The site on UPF0178 protein TDE_2151, from Treponema, poses a problem of mixed chemistry. Nonpolar side chains lie along a helix among charged and amide groups, with loops close by, so a binder has to cover a greasy surface while leaving its polar neighbours either water or a partner.

Target sequence: MKIWVDADSCPVRIRQITAKAGERLKLPVIFAANREIPVPKGASMVVTENTEQAADLYITENSVEGDLAITRDIPLAKLLVDKGLYVINDRGTIFTRDNINTYLSARNFMYELQANGLAPEKTNSFGKKEIQKFSNLLDSLLAKALKQRHLDSRF

Starting minibinder, 65 residues: MPEHVRRLVERARADPPSDTIEEHLQAYRVLRADPNAATEEELREFFRVALAAHAPTFREVFNSQ

The two are predicted to dock like this:
């Protein structure tokens, strides 16, 4: 099991928490970005081509079913969920086969509103509460994913 | 308000909503393609109700941008 981080949009604190979890559980943590970024000790850095989708393509091509990915890119999340990964964003939301198409439809709806000047004003917040939600989800999901690997290896 | 717009608003106000987010998007596209189908204010009302009907999902999408 590997942990993939779409690092082009991932906050520093989320990168740190993820690398620490991977070190504790002895899971490879791989950061993919179109430029070199500082990565915590024990994690790997992959620098991709300097194109908008290069990190997405790298993660999609090199990940396998049962891996975990961290991204806020909903189209990428769709591809990875369909491939059988556990997928979460940097704010503690899990993307699943059951909900990912709803998120994709909502993203497309919001882009349509923005393109026509009808979008509501955005409010963004990111602090202790969001970081704690992410940390709790990450720990819970990694525990679930590792338990599932043991069950699958028995059959 | 034209009957077809009123029906879309009613479907979005249902509990649970009668339409998915994708169905709301497709309805919007139909209304936009005909400049006589709905006013800008009627489109805003439809979107306001649709956003409210699926608020948790849209909140998450806003945070992803």

Every structure and outcome described here is computed rather than measured. Each variant is made from, and compared with, the working design, meaning the best design up to that point. All edits are in the binder.

Introducing L to G at position 25 and F to V at position 47 gives a weaker predicted binder. In the starting design, L25 in helix 2 lies against target N108, F109 and E112, and F47 in helix 3 covers target F109, L113 and L118. The variant cannot be placed reliably on the target. Both edits remove nonpolar surface, and glycine may also loosen the helix, but their effects cannot be separated.

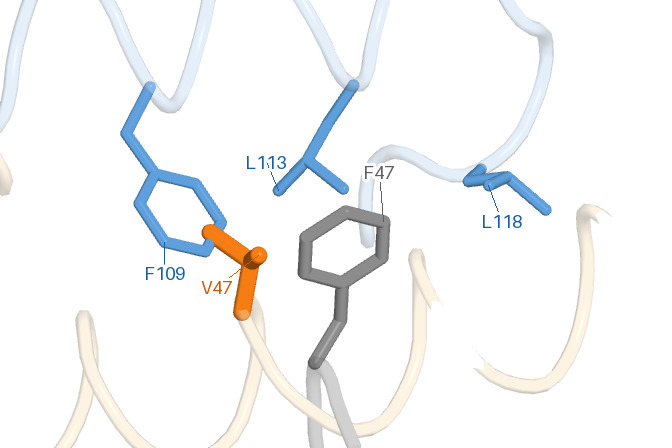
F to V at position 47, with the variant overlaid on the earlier pose, showing the old side chain in gray, the new in orange and target F109, L113 and L118 in blue. Each close-up shows one of several predicted models, with close polar atoms joined by dashes; the discussion ignores those that don't recur across predictions.

With T to V at position 57 and F to L at position 62, both in helix 4, the binder is predicted to bind better. Valine replaces a hydroxyl with a methyl, keeps target Y103 and adds T102. Leucine retains the ring's contacts with target M110 and P120 and also reaches K122, although binder V61 loses target M110. Either edit may improve the nonpolar fit, and both are carried forward.

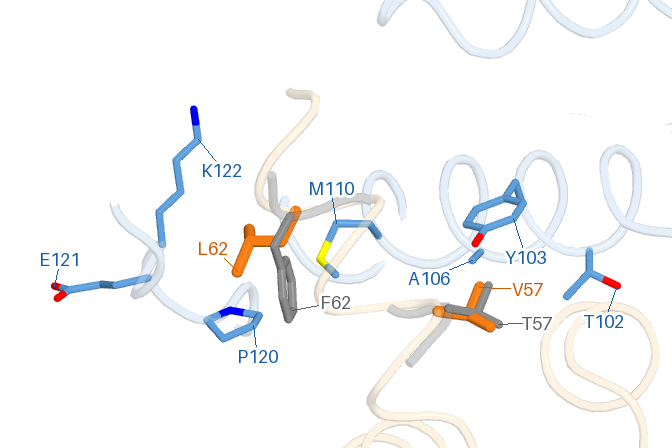
T to V at position 57 and F to L at position 62, with target T102, Y103, M110, P120 and K122.

According to the prediction, F to L at position 58 and N to Y at position 63 make the binder worse at holding the target. In helix 4, L58 meets target A106, F109 and M110 as the ring does, though perhaps less fully. Y63 keeps target R91 but gives up N124, and binder H24 loses target F109. Thinner coverage at either place could explain the decline.

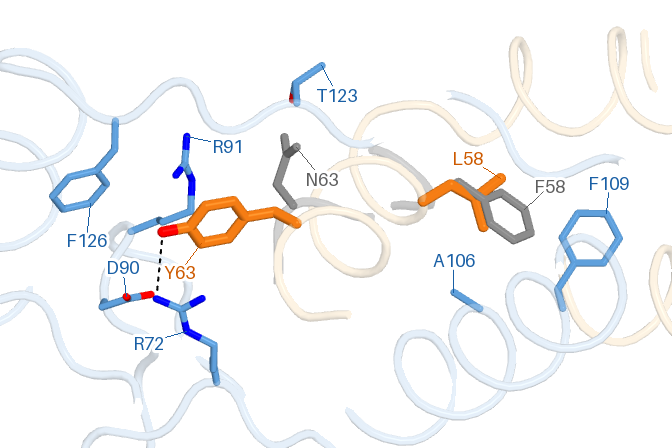
F to L at position 58 and N to Y at position 63, with target R72, R91, A106 and F109.

When L to T at position 25 and Y to R at position 28 enter the working design, modelled binding is greatly weakened. These helix 2 edits remove the leucine on target N108, F109 and E112 and the tyrosine that rests on target E112 and hydrogen-bonds to N116. No dependable pose emerges. The shorter reach and poorer helix propensity of threonine may contribute, as may the exchange of a ring for a flexible cation.

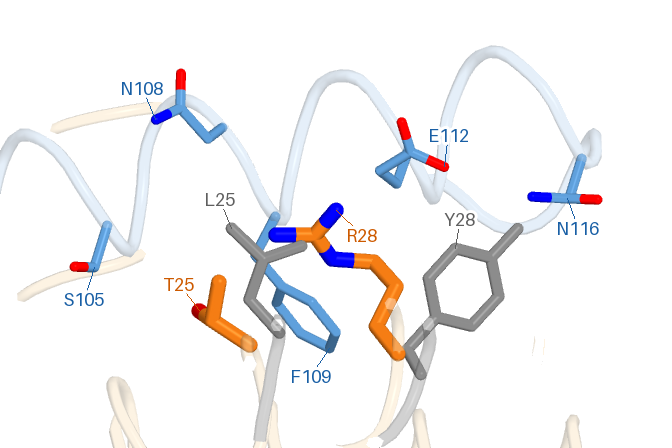
L to T at position 25 and Y to R at position 28, with target N108, F109, E112 and N116.

Swapping in I to T at position 21 and E to N at position 22 lowers predicted binding. In helix 2, I21 contacts target S105 and A106, whereas T21 meets only target T102. N22 does not keep the glutamate's hydrogen bond to target S105. Binder V61 regains target M110, but binder H24, L25 and R44 lose target F109, E112 and L118, respectively, suggesting a wider shift in how the binder sits.

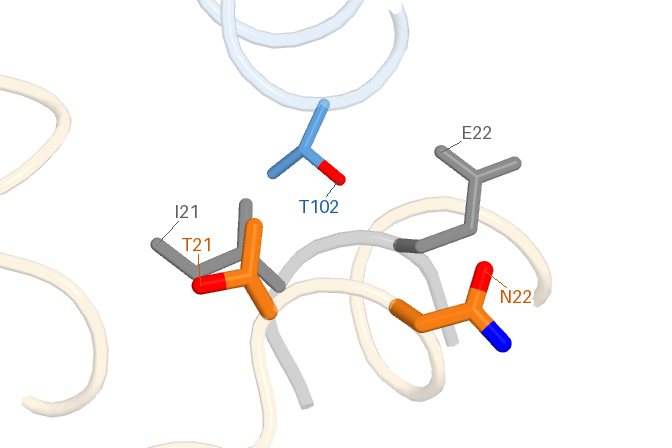
I to T at position 21 and E to N at position 22 near target T102, with the old binder overlaid on the new pose.

With H to F at position 24 and F to R at position 58, the binder is expected to bind far worse. Both original residues touch target F109, and binder F58 also covers target A106 and M110. The variant's placement is too uncertain to assign contacts. Burying a charge in this nonpolar patch is a plausible cost, although the larger ring at position 24 may share the blame.

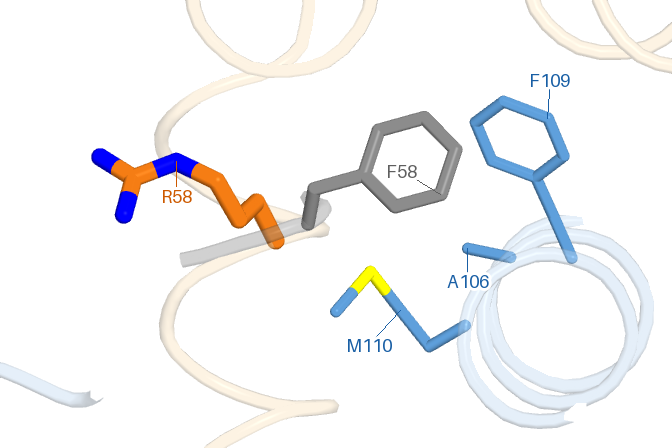
F to R at position 58, with target A106, F109 and M110.

The prediction for E to R at position 22 and F to Y at position 58 is a poorer hold on the target. R22 only grazes target S105, where glutamate makes a hydrogen bond. Y58 keeps target A106, F109 and M110 but brings a hydroxyl into nonpolar surroundings. Either edit could be costly, and binder L25 and V57 also lose target E112 and T102, respectively.

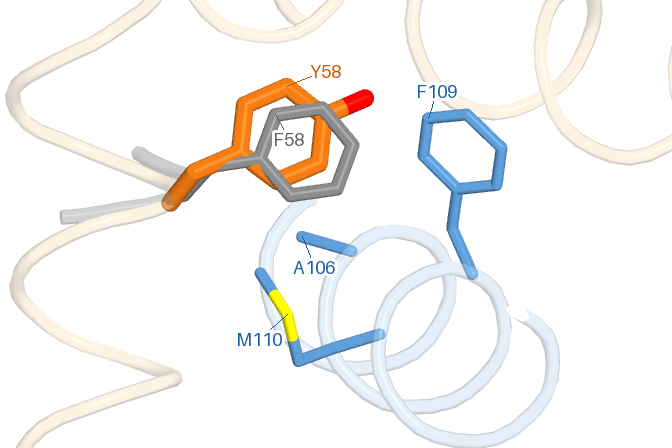
F to Y at position 58, with target A106, F109 and M110.

When L to M at position 25 and Q to Y at position 65 are introduced, computed binding is weakened. M25 keeps target N108 and F109 and trades E112 for S105. At the binder's C terminus, a backbone hydrogen bond to target K122 gives way to tyrosine packing against target Y111, Q114 and K122. Contacts also form elsewhere, so the result is not readily explained, though the lost hydrogen bond or methionine's flexibility may outweigh the gains.

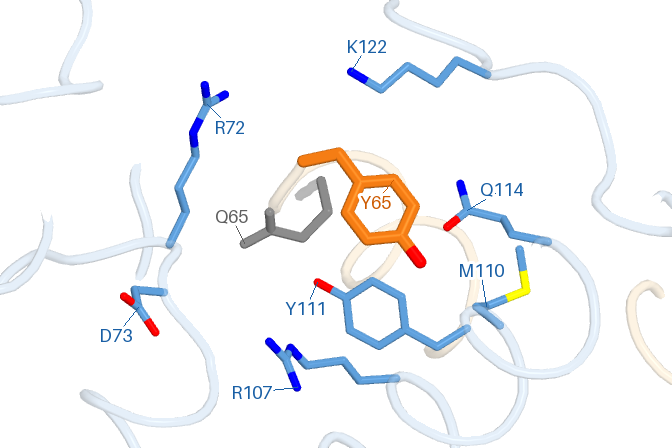
Q to Y at position 65, with target M110, Y111, Q114 and K122.

Introducing D to V at position 19 and R to K at position 32 yields a much stronger predicted binder. In helix 2, R32 only brushes target N116, whereas K32 forms a salt bridge with target E112, which binder R29 and L25 release. Binder F46 gains target F109, and binder F47 gains target N116. Position 19 lies in a loop without a stable target contact before or after, so any effect there is presumably indirect. Neither edit can be credited alone, and both join the working design.

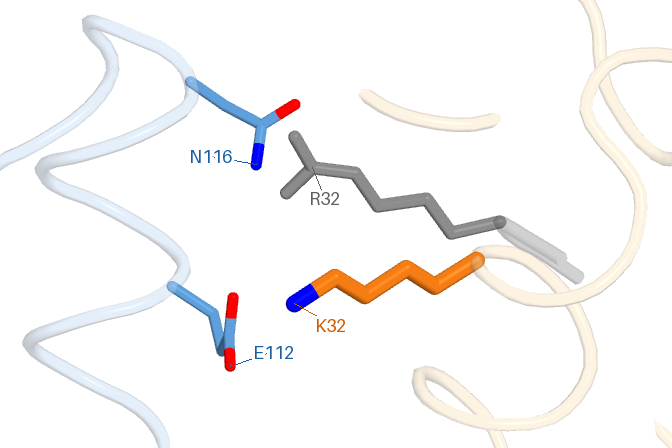
R to K at position 32, with target E112 and N116.

With L to R at position 51 and N to H at position 63, the binder is predicted to bind less well. In helix 3, R51 keeps target P120 and hydrogen-bonds to the backbone of target L118, but loses the leucine's contact with target L113. H63 stays on target R91 and adds a backbone hydrogen bond to target R72. The new polar bonds may not repay the loss of nonpolar packing.

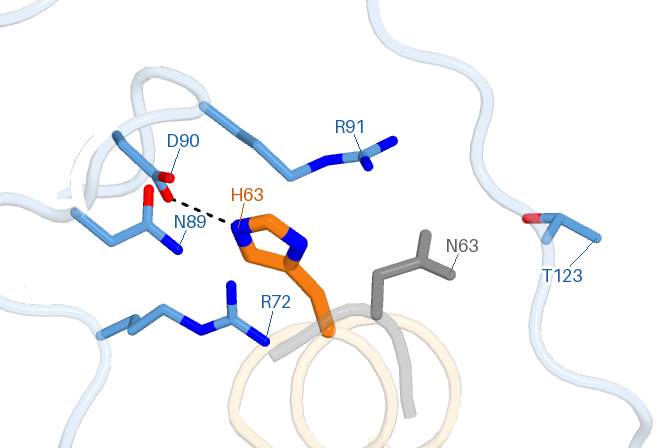
N to H at position 63, with target R72, N89, D90 and R91.

According to the prediction, F to W at position 47 alone loosens the binder's hold. Tryptophan still meets target F109, L113 and L118 but lacks the phenylalanine's contacts with target E112 and N116, and binder R44 loses target L118. The indole may be too bulky for helix 3 to settle closely here.

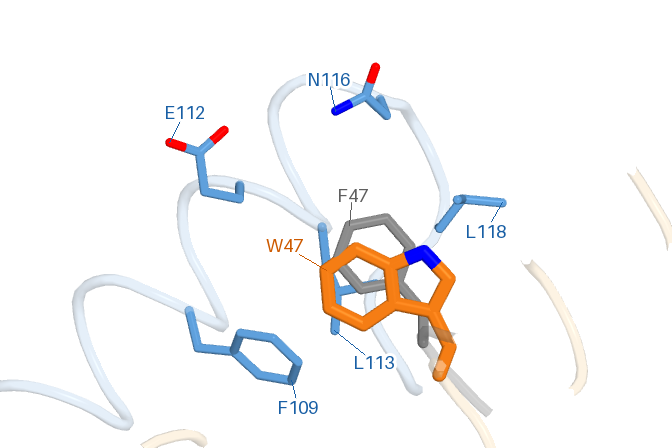
F to W at position 47, with target F109, E112, L113, N116 and L118.

When Y to A at position 28 and E to A at position 60 are introduced, modelled binding is essentially unchanged. A28 loses the hydrogen bond to target N116 but touches target F109 and E112. In helix 4, A60 loses hydrogen bonds to target N89 and T93 and only skims T93 and Y103. Binder L25 gains target S105. The lost bonds may be worth little more than bonds to water. The working design stays as it is.

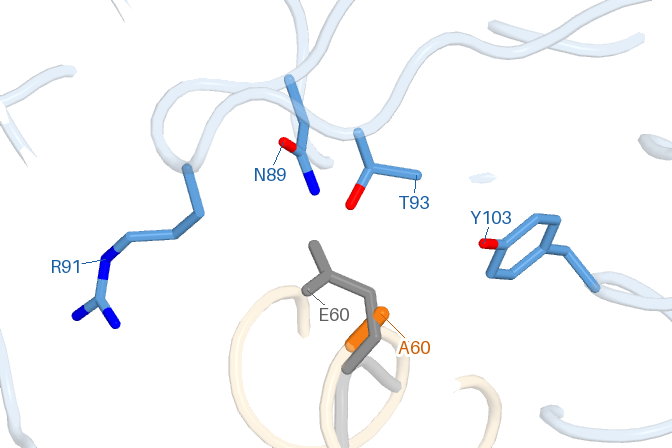
E to A at position 60, with target N89, R91, T93 and Y103.

Swapping in F to I at position 47 gives a stronger predicted binder, and the edit is kept. Isoleucine touches only target L113 and L118, while binder Y28 gains target F109 and L113 and binder I21 gains target T102. The compact side chain may let helix 2 sit closer. The gain comes despite the loss of the salt bridge from binder K32 to target E112 and of packing by binder R44 and F46.

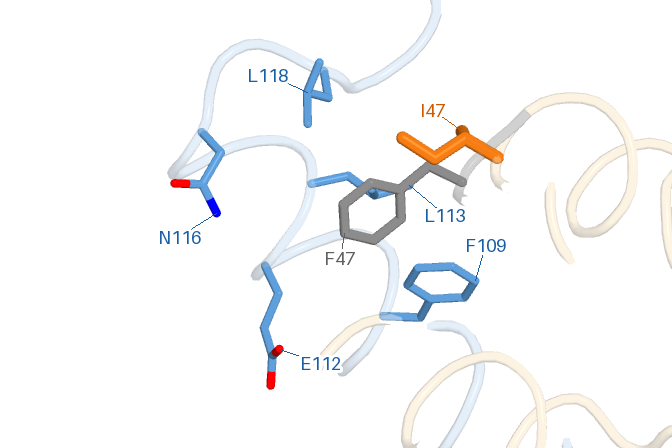
F to I at position 47, with target F109, E112, L113, N116 and L118.

With E to D at position 22, the binder is expected to bind about as well as before. The shorter carboxylate preserves the hydrogen bond to target S105, suggesting that either length serves. Binder R59 loses target N124 at no evident cost. The edit is not retained.

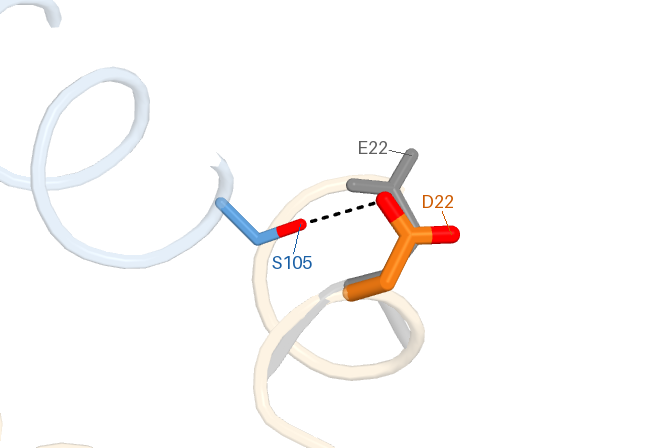
E to D at position 22, with target S105.

In the prediction, I to V at position 21 and S to L at position 64 make the binder neither better nor worse at holding the target. V21 keeps target T102, S105 and A106. Near the end of helix 4, L64 extends the serine's contact with target R72 to I74 and N89. Both effects may be small, or they may cancel, and neither edit is kept.

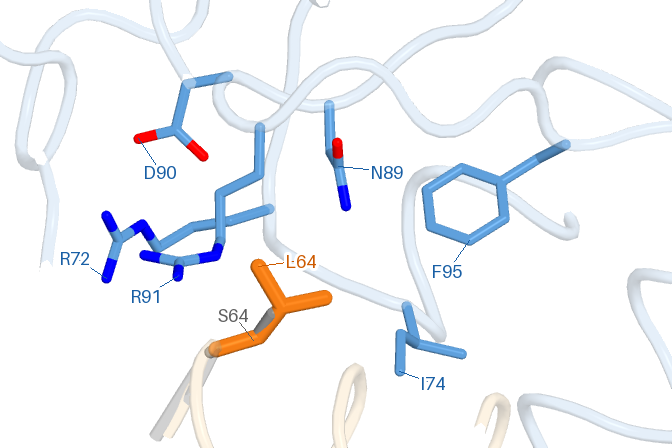
S to L at position 64, with target R72, I74, N89 and F95.

When K to R at position 32 and S to L at position 64 enter the working design, computed binding remains about the same. Where lysine only brushes target N116, arginine rests against it and forms a hydrogen bond. L64 touches target I74 as well as R72, and binder Q65 gains target M110. These additions appear to bring little net benefit, and the edits are not carried forward.

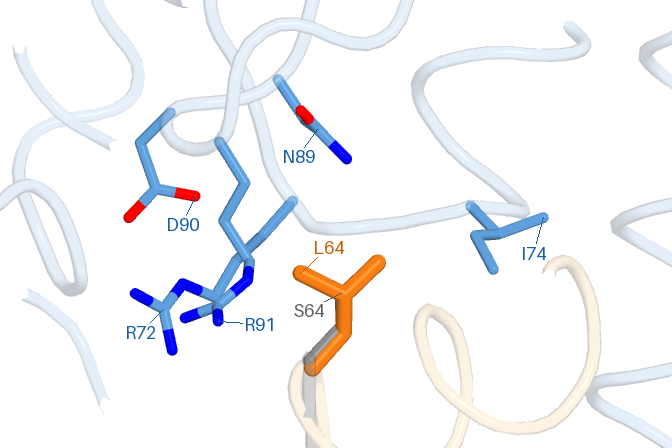
S to L at position 64, with target R72, I74, N89 and R91.

The best design overall carries D to V at position 19, R to K at position 32, F to I at position 47, T to V at position 57 and F to L at position 62. It is predicted to bind far better than the start, with a confidently modelled interface.

Final sequence: MPEHVRRLVERARADPPSVTIEEHLQAYRVLKADPNAATEEELREFIRVALAAHAPVFREVLNSQ

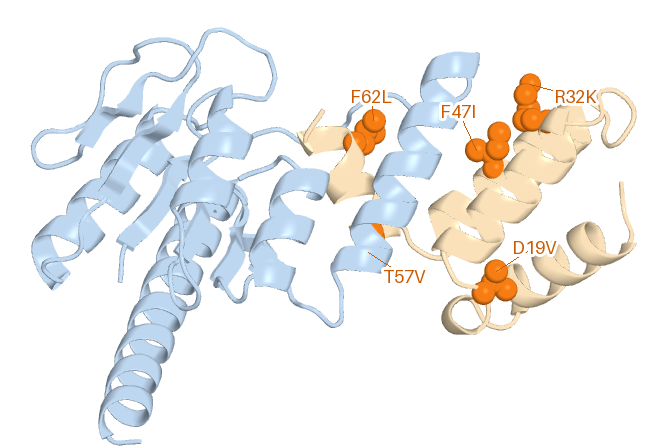
The final complex, with the target in pale blue, the binder in pale orange and side chains that differ from the start as orange spheres.

The predictions favor fitted nonpolar coverage of target A106, F109, M110, L113, L118 and P120. On the binder, this means phenylalanine at position 58, leucine at 25 and 51, and isoleucine in preference to an aromatic ring at 47. Valine at 57 and isoleucine or valine at 21 extend the surface toward target T102, and leucine at 62 suits target M110 and P120. Of these preferences, only that at position 47 rests on single edits.

Around this core, the predictions accept either acidic residue at binder position 22, facing target S105. They favor V19 together with K32, although the salt bridge to target E112 appears dispensable and arginine is tolerated at 32 alongside L64. The hydrogen bonds of binder Y28 and E60 seem to matter little, and larger side chains at the C-terminal end show no predicted benefit. The predictions disfavor tryptophan at 47 and, on the evidence of paired edits, threonine at 21, glycine, threonine or methionine at 25, arginine at 51, and a smaller, hydroxylated or charged side chain at 58.